# Reading a minibinder's interface with gluconate 2-dehydrogenase subunit 3

The binder covers a surface of helices and flanking loops, where leucine, methionine and phenylalanine side chains lie beside charged ones. This surface belongs to subunit 3 of gluconate 2-dehydrogenase from Candidatus Venteria ishoeyi, possibly represented here by a single domain.

Target sequence: MLKKSFNRRLFLQGSGGLAVAGLLPTVPLNAAPSHFSDVAGLSAGQWQTLAAVQEHLFPAQPDTPGADDLNALVYLQNVLSQPEQTPEDRNFIRDGVLQVADISRQQQQKAFTELNESQREQVLRHMEQDKTGAQWLRTVLNYLMEALLTDPVYGGNPRGIGWTWVGHEHGFPRPPTDKRYFLL

Starting binder, 67 residues: MSNEELLEKVEEIIIESDSPEEAIEKLEELIEEEDLSEDQKNFVKAMITILKAAKDWGFDKNFLKNQ

Predicted complex (target, then binder):
């Protein structure tokens, strides 16, 4: 009987009788760019924008991974796809992405994803001037922190599927104090 | 230390700290004082980077409090 169900269930699902290592033809796990498809109430383009915001807020550094290395976008997609997430939670995330896109076009005449670092900074500093925009940035940062804290091994399970299956049963359904802090 | 122990310590630091600055200082002490693997150090450094971003984006002392 296996009590760490999310790791063992992920292993069994991912292997599906694949315990006979080296005999499996495998489709690469990244063959489909699923994190840029319509999911959880956002379009693929809106996810691309949000990924660029995450990258700006938490960029990769020579000895420190960035948001992409943490699978932070996929983590957020999984969170927002859970049944206990409200439409208001999904809409809040989407609406902030739309606002970032609008500010980007107004100030920089380009999509946020096409901006350089300095231009992205200017757009997000404008977003921050609005109380709702500042709250949105805090929420995005809180989800980044949550993604980091719920992955106990850096470069451990990059799929995140196990966390989706069990993530709200271990510590995930009871968010860290920083997540509750941001929601207030 | 184990990854589970590290996660618990990091969470405790976040909960106990009144500001991103205080949390950053405690996490830097954790790296310096504990015998962490390279992957574990990178995990804590990533948390520090997020907290620095929170500080840089004007989050006040309520950032870490339950308010």
């Amino acid at each position: 009987m296996l009590k760490k169900s999310f790791n063992r269930r992920l292993f069994l699902q991912g292997s599906g009788g694949l315990a006979v290592a080296g005999l499996l033809p495998t489709v690469p796990l990244n063959a489909a760019p699923s994190h840029f498809s319509d999911v959880a109430g956002l379009s693929a383009g809106q996810w691309q924008t949000l990924a660029a915001v995450q990258e700006h807020l938490f960029p990769a550094q020579p000895d420190t991974p960035g948001a992409d290395d943490l699978n932070a976008l996929v983590y957020l997609q999984n969170v927002l796809s859970q049944p206990e997430q409200t439409p208001e939670d999904r809409n809040f995330i989407r609406d902030g992405v739309l606002q970032v896109a609008d500010i980007s076009r107004q100030q920089q005449q380009k999509a946020f994803t096409e901006l350089n670092e300095s231009q992205r900074e200017q757009v997000l500093r404008h977003m921050e001037q609005d109380k709702t925009g500042a709250q949105w940035l805090r929420t995005v940062l809180n989800y980044l922190m949550e993604a980091l804290l719920t992955d106990p091994v850096y470069g451990g399970n990059p799929r995140g599927i196990g966390w989706t299956w069990v993530g709200h049963e271990h510590g995930f359904p009871r968010p860290p104090t920083d997540k509750r802090y941001f929601l207030l | 230390m184990s990854n589970e122990e590290l996660l618990e310590k990091v969470e405790e630091i976040i909960i106990e700290s009144d500001s991103p600055e205080e949390a950053i200082e405690k996490l830097e002490e954790l790296i310096e004082e504990e015998d962490l693997s390279e992957d574990q150090k990178n995990f804590v450094k990533a948390m520090i980077t997020i907290l620095k971003a929170a500080k840089d984006w004007g989050f006040d002392k309520n950032f870490l409090k339950n308010q």

All structures and binding effects here come from computation, not measurement. Each step mutates the reference, the best design so far, and is compared with it. Mutations always refer to the binder.

## Helix 1 and the start of helix 3

Suppose E11I were present in helix 1. Would the predicted binding be poorer? No, better. Glutamate only grazes the target's L149, whereas isoleucine packs against it, and a hydrocarbon side chain probably suits that leucine better than a charge. The pose shifts, bringing binder I14 onto target M145 and binder F43 onto target V166. E11I enters the reference.

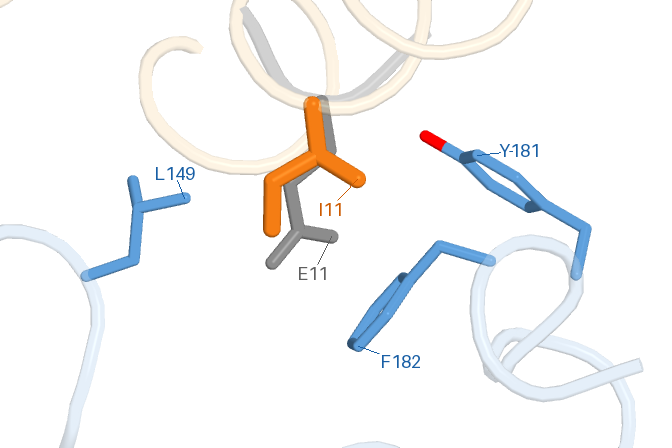
E11I near target L149, Y181 and F182, with the old side chain gray, the new one orange and target residues blue. Only one of the repeated predictions is pictured each time, with dashes for its possible hydrogen bonds; the discussion ignores those that don't recur across predictions.

If the Q40V variant were made, would it lose grip in the model? No, its grip stays about the same. This helix 3 position gives up a backbone-to-backbone hydrogen bond with target W165, and binder F43 moves from target V166 to G155. The bond appears dispensable, but with nothing gained the reference keeps Q40.

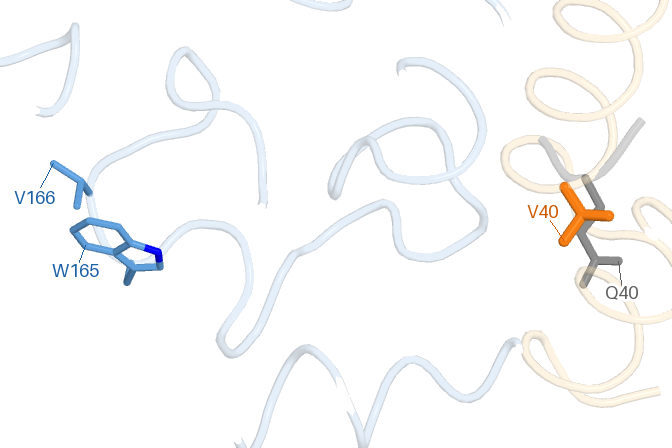
Q40V near target W165 and V166.

## Along helix 3

Which direction does the predicted affinity move with W57Y? Sharply upward. Tyrosine keeps tryptophan's packing on target L57, L124, R125, E128 and L137, and turns the contact with E121 into a hydrogen bond. A ring with a hydroxyl tip likely suits a site that mixes leucines with an acidic side chain. Binder F43 also trades target V166 for Y154, and binder K45 reaches target T64. W57Y is carried forward.

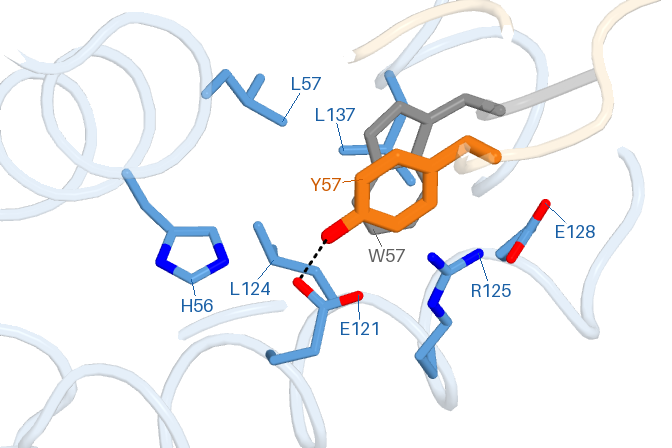
W57Y among target H56, L57, E121, L124, R125, E128 and L137.

Suppose the binder carried N42A. Would it be a poorer binder in the model? No, about as good as before. Asparagine packs on target D63 and hydrogen-bonds to its backbone, while alanine only brushes that loop in a shifted pose. This exchange seems to cost little, and the reference is unchanged.

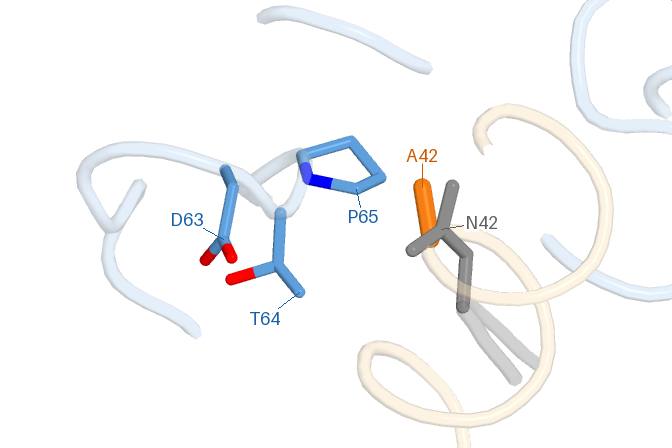
N42A beside target D63, T64 and P65.

Would a D56S variant be expected to lose grip? No, its predicted grip tightens. Aspartate makes a backbone hydrogen bond with target R125. Serine keeps it and adds another hydrogen bond to that arginine as the pose adjusts. The small hydroxyl may simply be better placed than the carboxylate, despite the latter's attractive charge. D56S joins the reference.

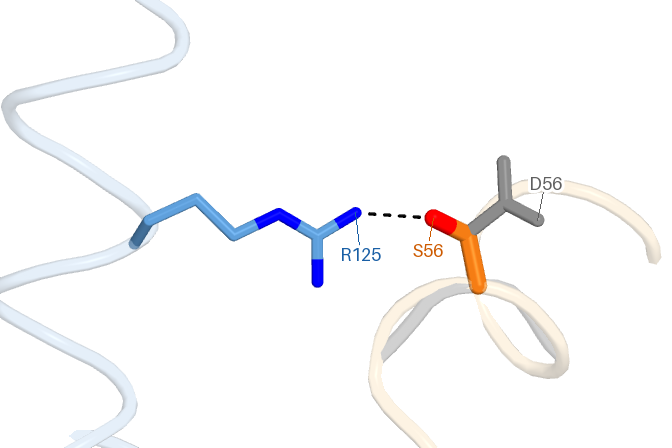
D56S beside target R125.

## Across both helices and the tail

Where does the computed affinity go with V10I/I14V/I50V/N66Y? Steeply downward. The shorter V14 only skims target M145, and V50 retains target F58, M145 and L148 but loses L144. Position 10 still grazes target L149, while the tail's position 66 swaps a light touch on target L183 for one on E146. Thinner hydrophobic packing is a plausible cause, though no mutation is isolated. The reference stands.

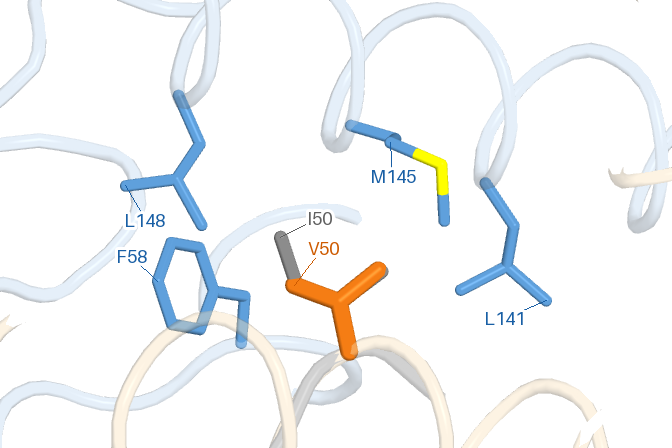
I50V near target F58, L141, M145 and L148.

Suppose E4F/I11L/F43V/K45Y were present. Would predicted binding suffer? Yes, severely, and the set is dropped. Position 4 has no steady contact either way. In the reference, binder I11 packs on target L149, W165 and Y181, F43 on target L148, and K45 on target T64. Their replacements make only glancing contacts, and binder I14 leaves target M145. The loss may be spread over several positions.

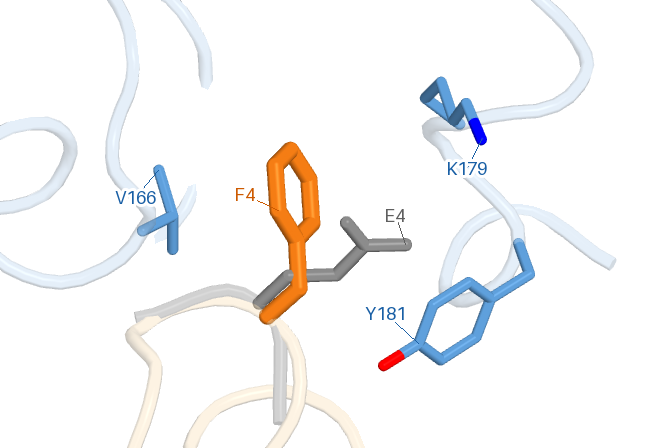
E4F with target V166, K179 and Y181.

If N3D/I50A/A53L/A54K were made, would the modelled grip loosen? Yes, greatly, and the variant is discarded. It cannot be placed reliably on the target, so only the old contacts offer clues. Binder N3 has no steady partner, I50 fills the hydrophobic patch, and A53 and A54 sit lightly against target L141. Hollowing out position 50 while adding bulk and charge nearby could spoil the fit.

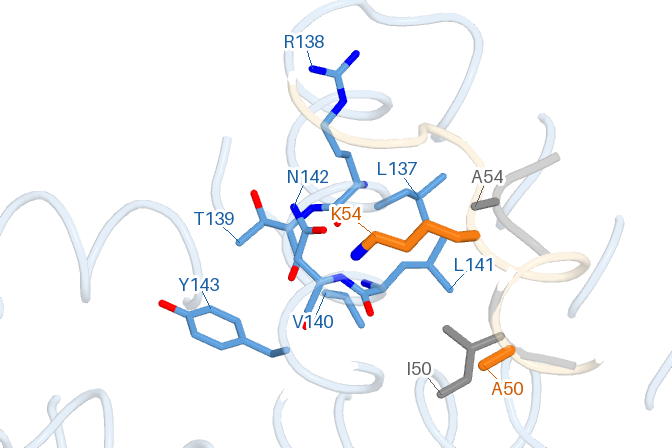
I50A and A54K laid onto the earlier pose, near target L137, R138, L141 and N142.

Which way does the predicted affinity move with K45T/A46N/S56D/F59W? Far downward, so the reference holds. Again no trustworthy pose emerges. In the reference, binder K45 touches target T64, A46 nestles against target F58, P65 and L148, and F59 lies on target A134, L137, R138 and L141. Crowding by asparagine or tryptophan is possible, and S56D undoes an earlier gain, but their shares cannot be separated.

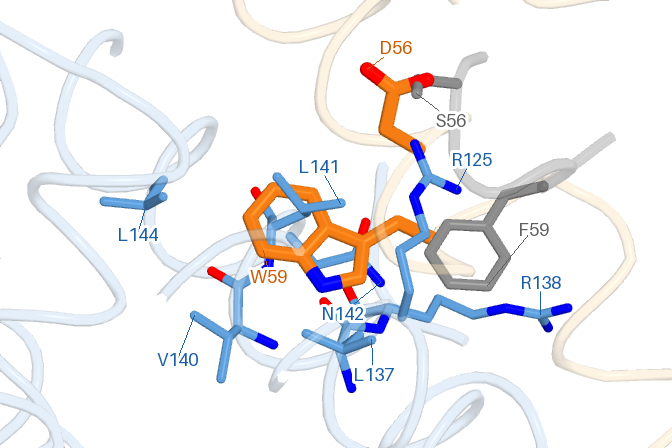
F59W and S56D laid onto the earlier pose, near target R125, L137, R138 and L141.

## The hydrophobic patch and its margins

Suppose I15E were introduced in helix 1. Would the binder be predicted to fare worse? No, about the same. Isoleucine packs on target Y181, while glutamate finds no steady partner in the shifted pose. That contact seems to contribute little. The reference keeps I15.

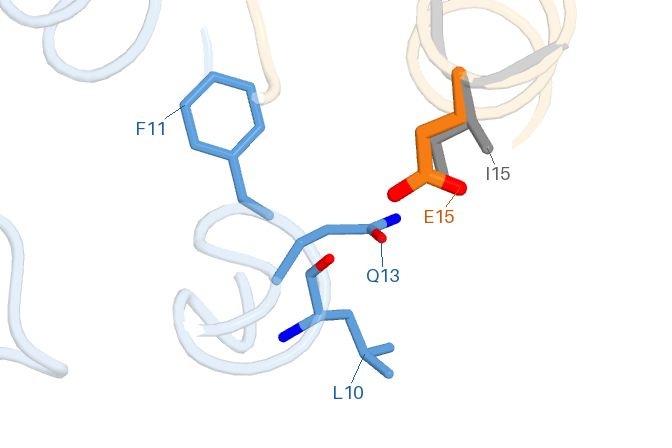
I15E with target L10, F11 and Q13.

Would the I50F variant lose grip in the model? Yes, a great deal, so I50 stays. Phenylalanine retains target F58 and M145 and reaches L141, but gives up L144 and L148. The pose shifts, and binder I14, A46 and F59 each lose a contact, although binder L64 gains target M145. The rigid ring probably fits this patch less well than branched isoleucine.

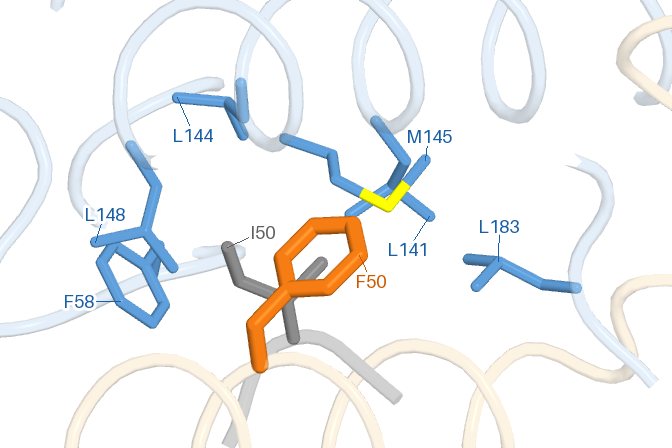
I50F among target F58, L141, L144, M145, L148 and L183.

Which direction does the computed affinity take with I11L/S56I/L64Y/N66I? Strongly downward, and the set is left behind. Binder L11 loses target Y181, and I56 keeps only the backbone bond to target R125. In the tail, Y64 gains a backbone hydrogen bond with target N142 and packs on W165, while I66 packs on target V166. These additions apparently cannot offset the losses, though no single mutation can be blamed.

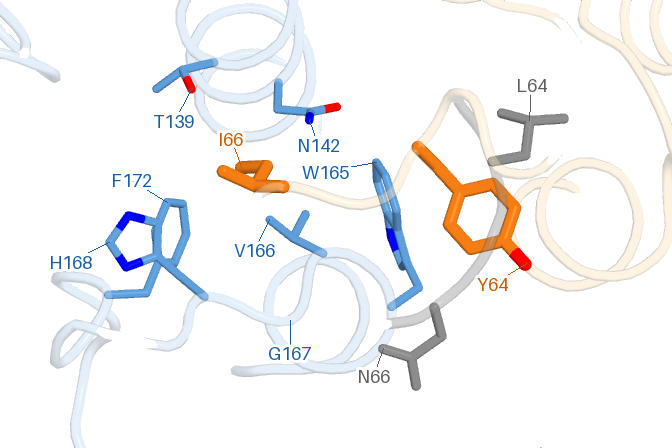
N66I and L64Y near target N142, W165 and V166.

Suppose M47Y were present in helix 3. Would predicted binding be poorer? Yes, much poorer, and M47 remains. Both side chains pack on target M145, L148 and L149, so those contacts do not explain the result. However, the pose shifts, separating binder F43 from target L148 and binder I15 from target Y181. Flexible methionine may settle where a stiff ring displaces its neighbors.

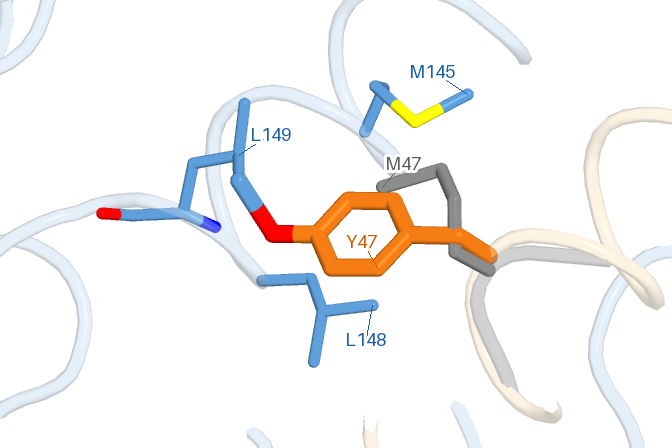
M47Y against target M145, L148 and L149.

## The tail and the flanks of the interface

If Q67N were made, would the expected grip weaken? No, it stays about level. The terminal glutamine packs on target L183 and L184, whereas the shorter asparagine makes no lasting contact. Binder I15 and F63 also lose contacts as the pose moves. The tip of the tail seems to matter little, and the reference is retained.

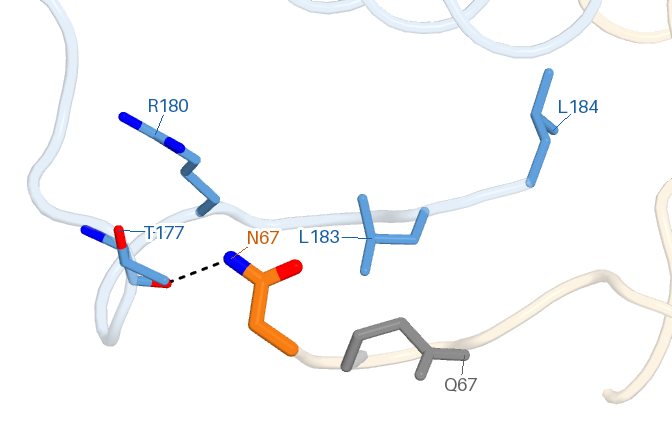
Q67N near target T177, R180, L183 and L184.

Where does the predicted affinity move with I15E/E38D/N42A/F59M? Upward, and all four enter the reference. Binder E15 lets go of target Y181, position 38 has no steady contact before or after, and A42 loses the hydrogen bond to target D63. In the loop after helix 3, M59 keeps target L137, R138 and L141 but not A134. I15E and N42A were each about neutral alone, which hints at F59M, E38D or the combination, but the contacts do not account for the gain.

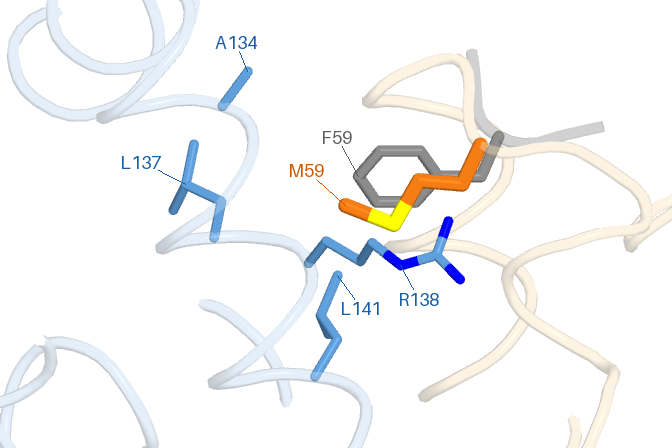
F59M beside target A134, L137, R138 and L141.

Suppose Y57H were present. Would this be a poorer binder in the model? Yes, far poorer, so Y57 stays. Tyrosine packs among the target's leucines and hydrogen-bonds to target E121, while the histidine variant yields no dependable pose. Histidine can form hydrogen bonds too, but may be too short and polar to fill this site.

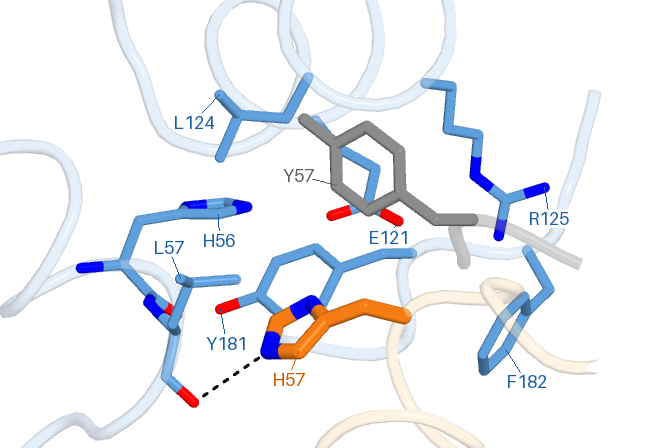
Y57H near target H56, L57, E121, L124 and R125.

## What this surface asks of a binder

The best design carries E11I/I15E/E38D/N42A/D56S/W57Y/F59M and is predicted to bind far better than the start.

Final binder: MSNEELLEKVIEIIEESDSPEEAIEKLEELIEEEDLSDDQKAFVKAMITILKAAKSYGMDKNFLKNQ

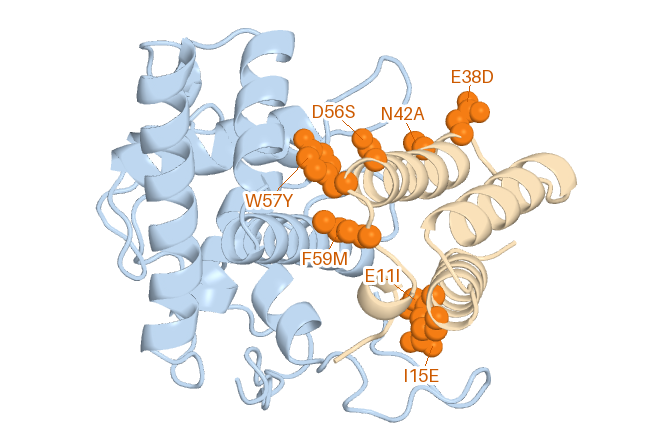
The final complex, with the target pale blue, the binder pale orange and side chains that differ from the start as orange spheres.

The predictions favor a closely fitted hydrophobic face on helix 3. Binder F43, A46, M47 and I50, helped by I14, cover the patch formed by target F58, L144, M145, L148 and L149. Aromatic replacements at 47 or 50 are strongly disfavored. Smaller residues at 14, 43 or 50 also accompany large losses, though only in combinations. Isoleucine is preferred over glutamate at 11, although it is not among the final pose's main contacts.

At the end of helix 3, the predictions favor tyrosine at 57, packing among leucines and bonding to target E121, and serine at 56, bonding to target R125. Histidine at 57 is best avoided. Binder M59 and F63 cover target R138 and L141, while binder K45 pairs with target D63 and binder T49 hydrogen-bonds to target Q61. Binder positions 15, 40, 42 and 67 tolerate the substitutions tried, so a lost contact there need not mean weaker predicted binding.